Substitutions in an antibody Fv against a bacterial MbtH-like domain-containing protein

Target sequence: MGQDEQEDMTVYKVVVNHEEQYSIWPSYRENPLGWQDAGKTGLKEECLSYIKEVWTDMRPLSLRKWMAEQAEQADKTAAPC

Starting Fv: VH: QVQLQESGPGLVKPSETLSLTCTVSGFSVLYHFWHWVRQAPGKGLEWLGVIDRLMLRHYNTPFTSRLTISVDTSKNQFSLKLSSVTAADTAVYYCAREFNSALDHWGQGTLVTVSS VL: EIVLTQSPDFQSVTPKEKVTITCRASQSVSSLLHWYQQKPDQSPKLLIKHASTLQSGIPSRFSGSGSGTDFTLTINSLEAEDAATYYCQQSWSSLFTFGQGTKLEIK

The site on this MbtH-like protein centres on a strand carrying S23, I24 and W25, and the following loop with Y28, R29, P32 and W35. An acidic N-terminal stretch and a helix bearing K44, E45 and L48 flank it. Numbering runs sequentially along each chain and follows no antibody scheme. Nothing here is measured: both structures and binding effects are computational predictions.

Each mutant is built on, and compared with, the current lead, initially the starting Fv.

1. Is heavy-chain M55→V expected to enhance or reduce affinity? Prediction: Expected to enhance it greatly. In CDR-H2, methionine touches target Q21 and W55; the compact, branched valine keeps both and adds target W35. Heavy-chain L56 also reaches target P32, although some contacts disappear, including a backbone hydrogen bond between light-chain W92 and target E30. A closer fit around target W35 may explain the gain. This mutant becomes the current lead.

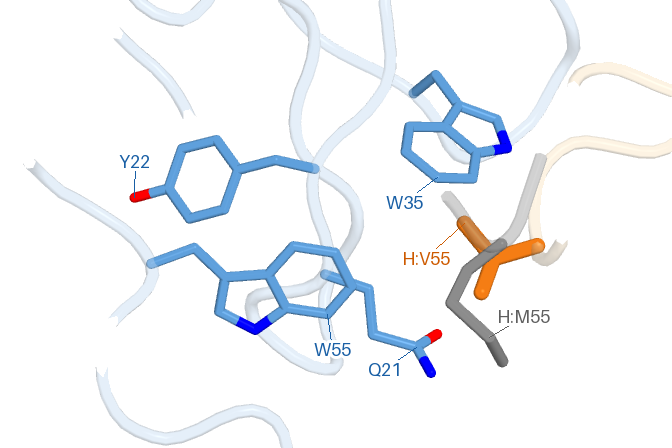
Heavy-chain M55→V, with the old side chain in gray, the new one in orange, and target Q21, Y22, W35 and W55 in blue. Throughout, dashed lines are the polar contacts of just the one model drawn; only those that persist from model to model count as bonds in the text.

2. Does heavy-chain F27→N weaken the interaction with the target? Prediction: No, it is essentially unaffected. The CDR-H1 phenylalanine lies against target D4 and E5, while asparagine finds no lasting partner. A ring against these acidic residues apparently adds little. The lead stays.

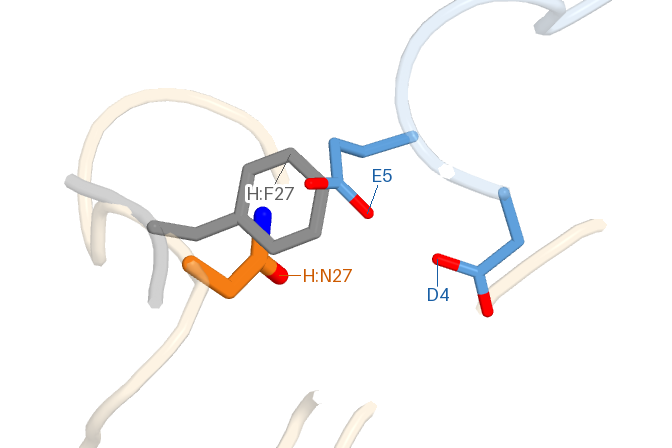
Heavy-chain F27→N with target D4 and E5.

3. True or false: relative to the current lead, heavy-chain E98→Q would favor binding. Prediction: False; it would strongly disfavor binding. The CDR-H3 glutamate forms a salt bridge with target R29. Glutamine has a similar shape but no charge, which suggests that the charge matters. The mutant complex cannot be modelled reliably, so its contacts are unknown. Glutamate is retained.

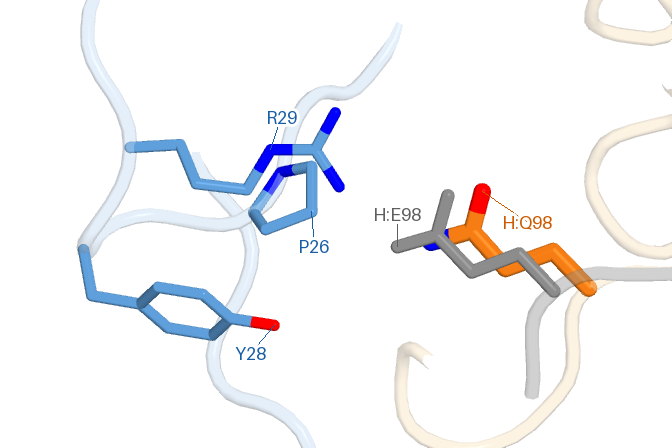
Heavy-chain E98→Q with target P26, Y28 and R29.

4. Does heavy-chain R53→L + H58→Y make the Fv bind better? Prediction: No, binding stays about the same. In CDR-H2, leucine keeps arginine's contact with target L48 and adds target S23 and I24, while tyrosine meets target P32 as histidine does. The broader contact brings no net benefit, and the pair is dropped.

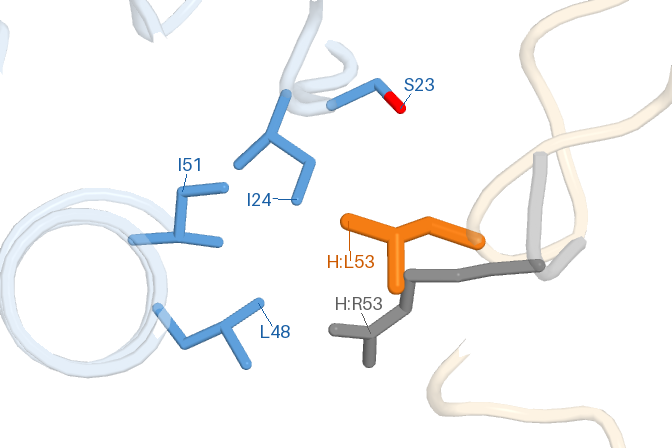
Heavy-chain R53→L with target S23, I24, L48 and I51.

5. Is heavy-chain R97→Y expected to be affinity-enhancing or affinity-reducing? Prediction: Expected to be neither. The CDR-H3 salt bridge to target D4 disappears, and tyrosine makes no stable contact in its place. Heavy-chain Y31 loses its backbone hydrogen bond to target K44, while heavy-chain H32 meets target I24. This salt bridge seems dispensable, but the lead is unchanged.

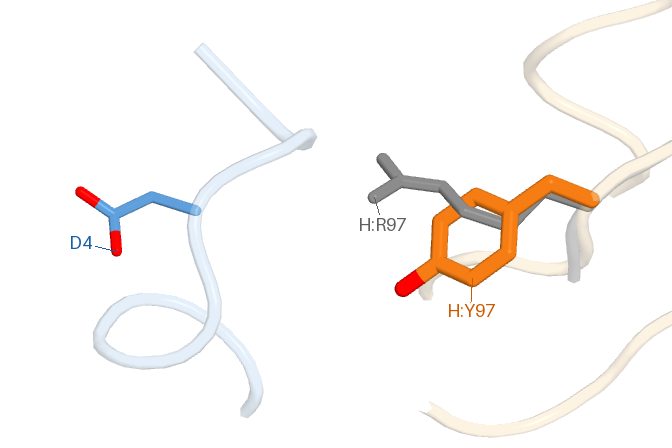
Heavy-chain R97→Y with target D4.

6. Does light-chain S91→T weaken the interaction? Prediction: No, it is essentially unaffected. Both residues hydrogen-bond to target R29 through the CDR-L3 backbone, which may be why the extra methyl group is tolerated. Nearby, the Fv gains hydrogen bonds to target E30 and loses contacts with target Y28. Serine stays.

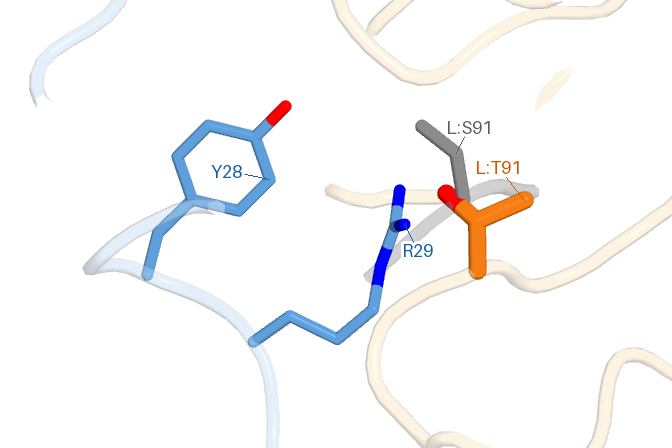
Light-chain S91→T with target Y28 and R29.

7. True or false: heavy-chain L54→E would favor binding. Prediction: False; it would disfavor binding by a wide margin. Neither the lead's leucine nor the glutamate holds a steady target contact from this CDR-H2 position, so direct contacts do not explain the loss. Among other shifts, heavy-chain F33 and H58 lose touch with target Y12 and P32, respectively. The new charge may unsettle the loop, and it is not carried forward.

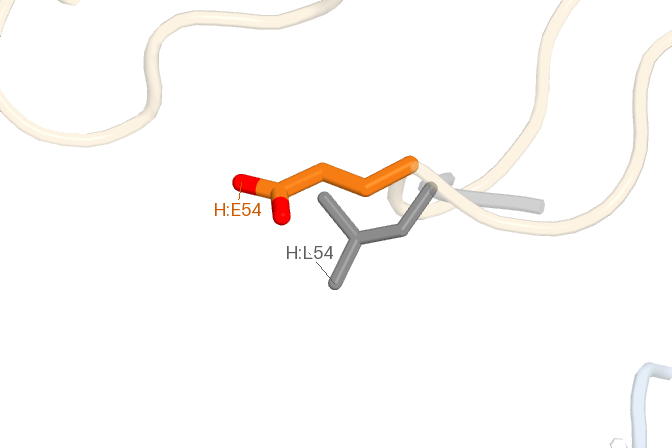
Heavy-chain L54→E, with no target residue near enough to be drawn.

8. Does light-chain F96→L make the Fv bind better? Prediction: No, it binds worse. The CDR-L3 phenylalanine rests against target R29, which leucine only grazes. A flat aromatic face suits arginine's charged group and long side chain, and losing that support probably accounts for the decline. Phenylalanine stays.

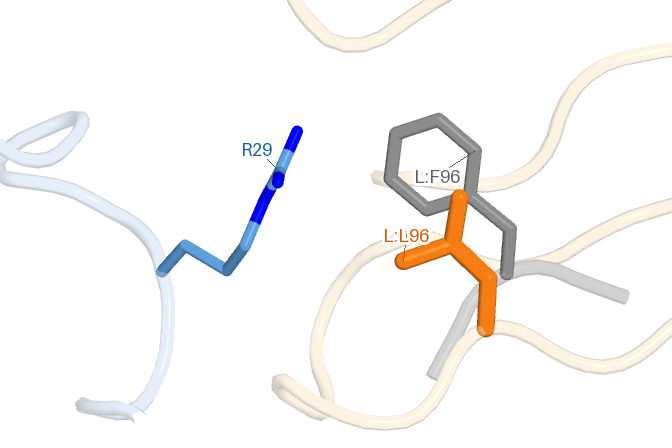
Light-chain F96→L with target R29.

9. Is light-chain L32→Y expected to enhance or reduce affinity? Prediction: Expected to enhance it. This CDR-L1 position touches target Y28 before and after, so the gain involves no new partner. An aromatic ring plausibly fits against the target's tyrosine better than a branched aliphatic side chain does. This mutant becomes the current lead.

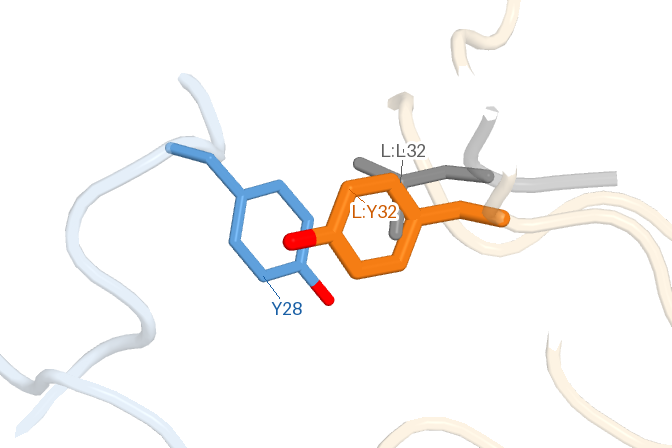
Light-chain L32→Y with target Y28.

10. Does heavy-chain V55→Y weaken the interaction? Prediction: No, it is essentially unaffected. Tyrosine preserves valine's contacts with target Q21 and W35 and also reaches target W55. There appears to be room for a ring here, but no reward for the bulk. Valine stays.

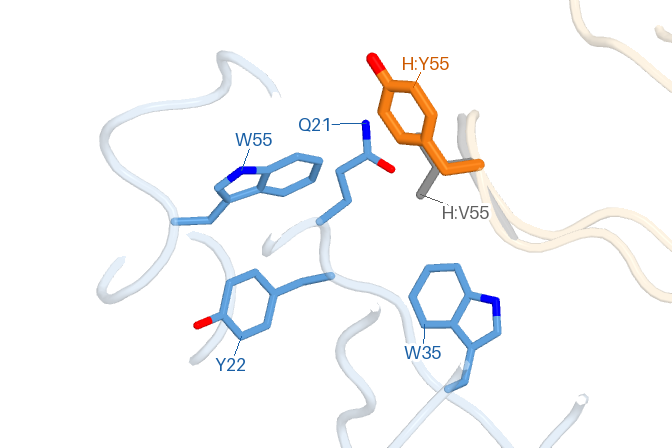
Heavy-chain V55→Y with target Q21, Y22, W35 and W55.

11. True or false: relative to the current lead, light-chain Y32→F would favor binding. Prediction: False; binding would be about the same. Phenylalanine sits against target Y28 as tyrosine does, suggesting that the ring does the work and the hydroxyl is optional. The lead keeps tyrosine.

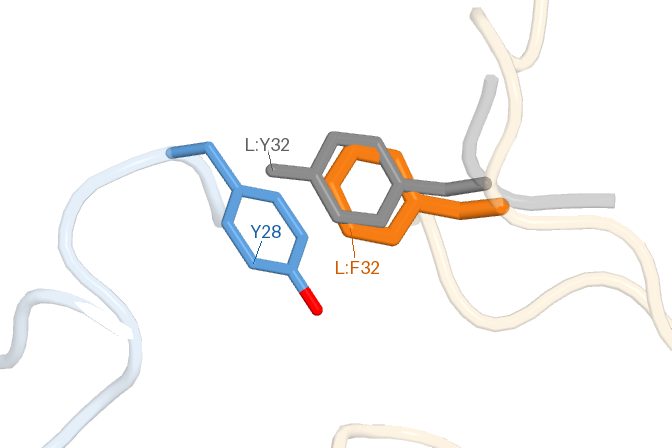
Light-chain Y32→F with target Y28.

12. Does heavy-chain Y31→R make the Fv bind better? Prediction: No, binding stays about the same. The CDR-H1 tyrosine lies along the target helix at K44, E45 and L48 and hydrogen-bonds to E45. Arginine trades these contacts for a salt bridge with target E45, keeping the backbone hydrogen bond to target K44. The exchange looks roughly even and is not adopted.

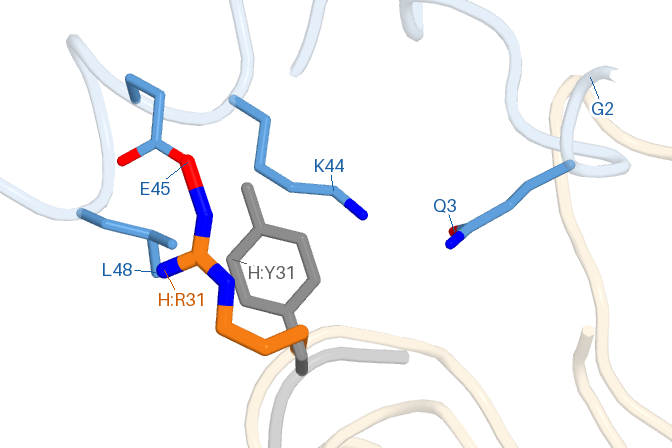
Heavy-chain Y31→R with target residues including K44, E45 and L48.

13. Is heavy-chain L56→F + light-chain S94→T expected to enhance or reduce affinity? Prediction: Expected to reduce it. In CDR-H2, phenylalanine keeps leucine's contacts with target W25, P32 and W35 but loses target S23, and heavy-chain H58 parts from target P32. In CDR-L3, threonine gives up serine's contact with target R29, instead touching target W25 and hydrogen-bonding to the backbone of target E30. Either substitution could be responsible, and neither is kept.

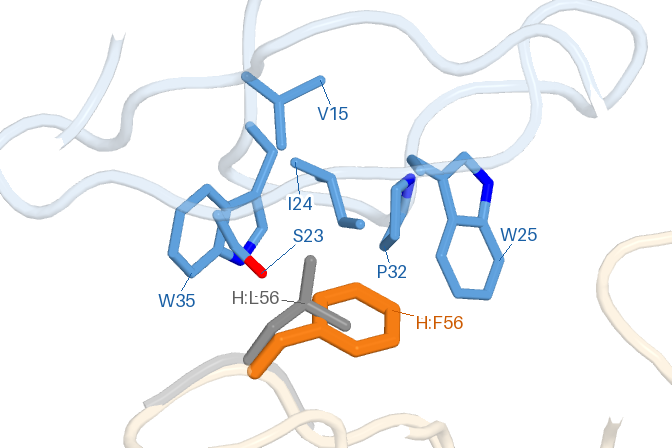
Heavy-chain L56→F with target residues including S23, W25, P32 and W35.

14. Does heavy-chain D52→F + N100→S weaken the interaction? Prediction: No, the interaction tightens. In CDR-H2, aspartate's hydrogen bond to target S23 gives way to phenylalanine's nonpolar contacts with target I24 and L48. In CDR-H3, asparagine only brushes target E7 through T10, whereas serine hydrogen-bonds to target D8. Heavy-chain V50 also meets target W25, while heavy-chain F33 leaves target P26. Both the hydrophobic contact and the new hydrogen bond could help, and their effects cannot be separated. The double mutant becomes the current lead.

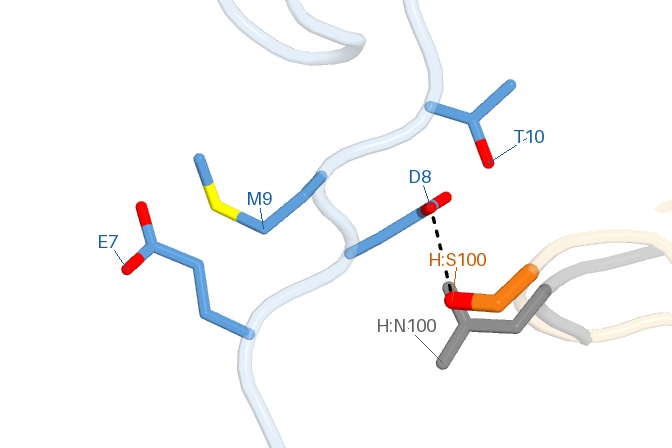
Heavy-chain N100→S with target E7, D8, M9 and T10.

15. True or false: heavy-chain V55→A + S100→D would favor binding. Prediction: False; binding would be essentially unaffected. Alanine, like valine, touches target Q21 and W35. Aspartate replaces serine's hydrogen bond to target D8 with bonds to target M9 and T10, but brings its negative charge close to that same D8. These effects may cancel, and the lead stands.

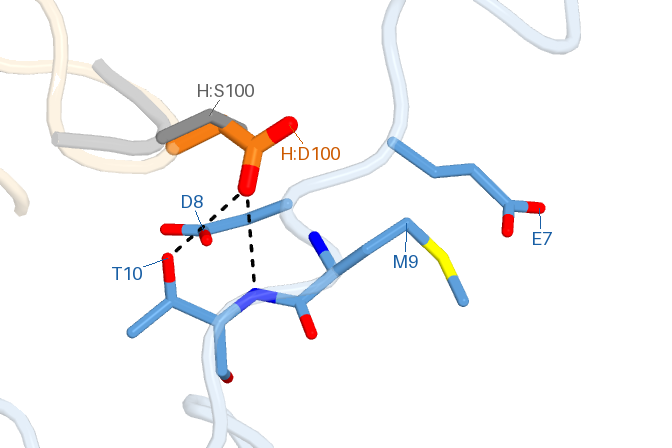
Heavy-chain S100→D with target E7, D8, M9 and T10.

16. Does heavy-chain S101→W make the Fv bind better? Prediction: No, binding stays about the same. The CDR-H3 serine hydrogen-bonds to target Y28, whereas tryptophan leans against target M9 and Y28. Neighbouring heavy-chain S100 loses its bond to target D8, so the added surface may merely offset the lost polar contacts. Serine stays.

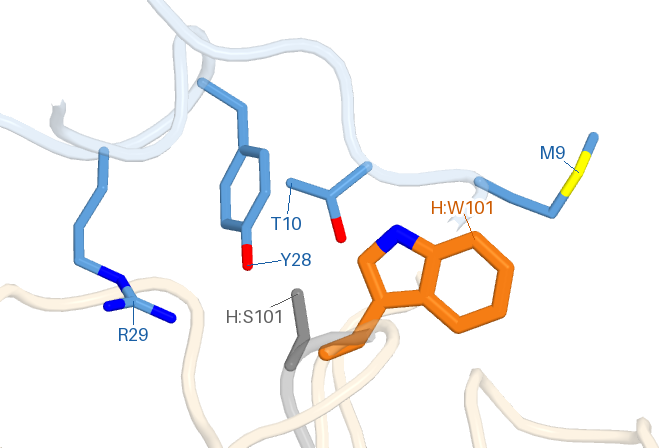
Heavy-chain S101→W with target M9, T10, Y28 and R29.

The best design in the series is mutant 14, which carries heavy-chain D52→F + M55→V + N100→S and light-chain L32→Y. It is predicted to bind far better than the starting Fv, and its interface is modelled with confidence.

Final Fv: VH: QVQLQESGPGLVKPSETLSLTCTVSGFSVLYHFWHWVRQAPGKGLEWLGVIFRLVLRHYNTPFTSRLTISVDTSKNQFSLKLSSVTAADTAVYYCAREFSSALDHWGQGTLVTVSS VL: EIVLTQSPDFQSVTPKEKVTITCRASQSVSSYLHWYQQKPDQSPKLLIKHASTLQSGIPSRFSGSGSGTDFTLTINSLEAEDAATYYCQQSWSSLFTFGQGTKLEIK

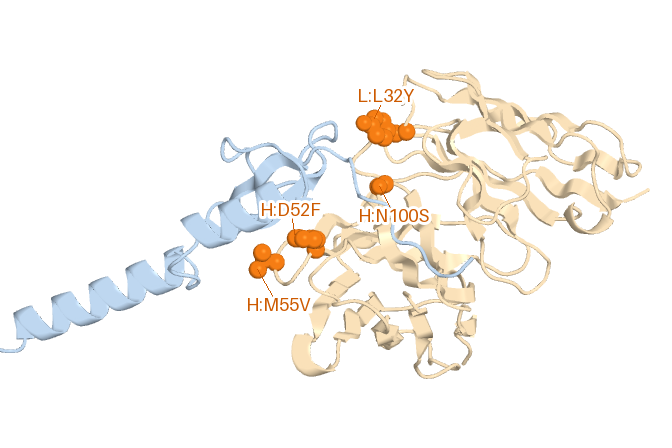
The whole final complex, with the target in pale blue, the Fv in pale orange and the side chains that differ from the start as orange spheres.

What does this target want from a binder? The predictions favor surrounding target R29 with a negative charge at heavy-chain 98 and an aromatic ring at light-chain 96. They also favor a ring, tyrosine or phenylalanine, at light-chain 32 against target Y28.

Along the target strand and its neighbours, they favor a largely nonpolar CDR-H2. Heavy-chain 55 does better with valine than methionine, and tyrosine or alanine (the latter tried only in a pair) serves about as well as valine; all three reach target W35. Leucine at heavy-chain 56 spans target S23, W25, P32 and W35. Phenylalanine at heavy-chain 52, facing target I24 and L48, is favored together with serine at heavy-chain 100, facing target D8.

The predictions argue against neutralizing heavy-chain E98, placing glutamate at heavy-chain 54, reducing light-chain F96 to leucine, or combining heavy-chain L56→F + light-chain S94→T. Heavy-chain 27, 31, 97 and 101 and light-chain 91 tolerate the substitutions tried, and extra contacts alone are no assurance of tighter predicted binding.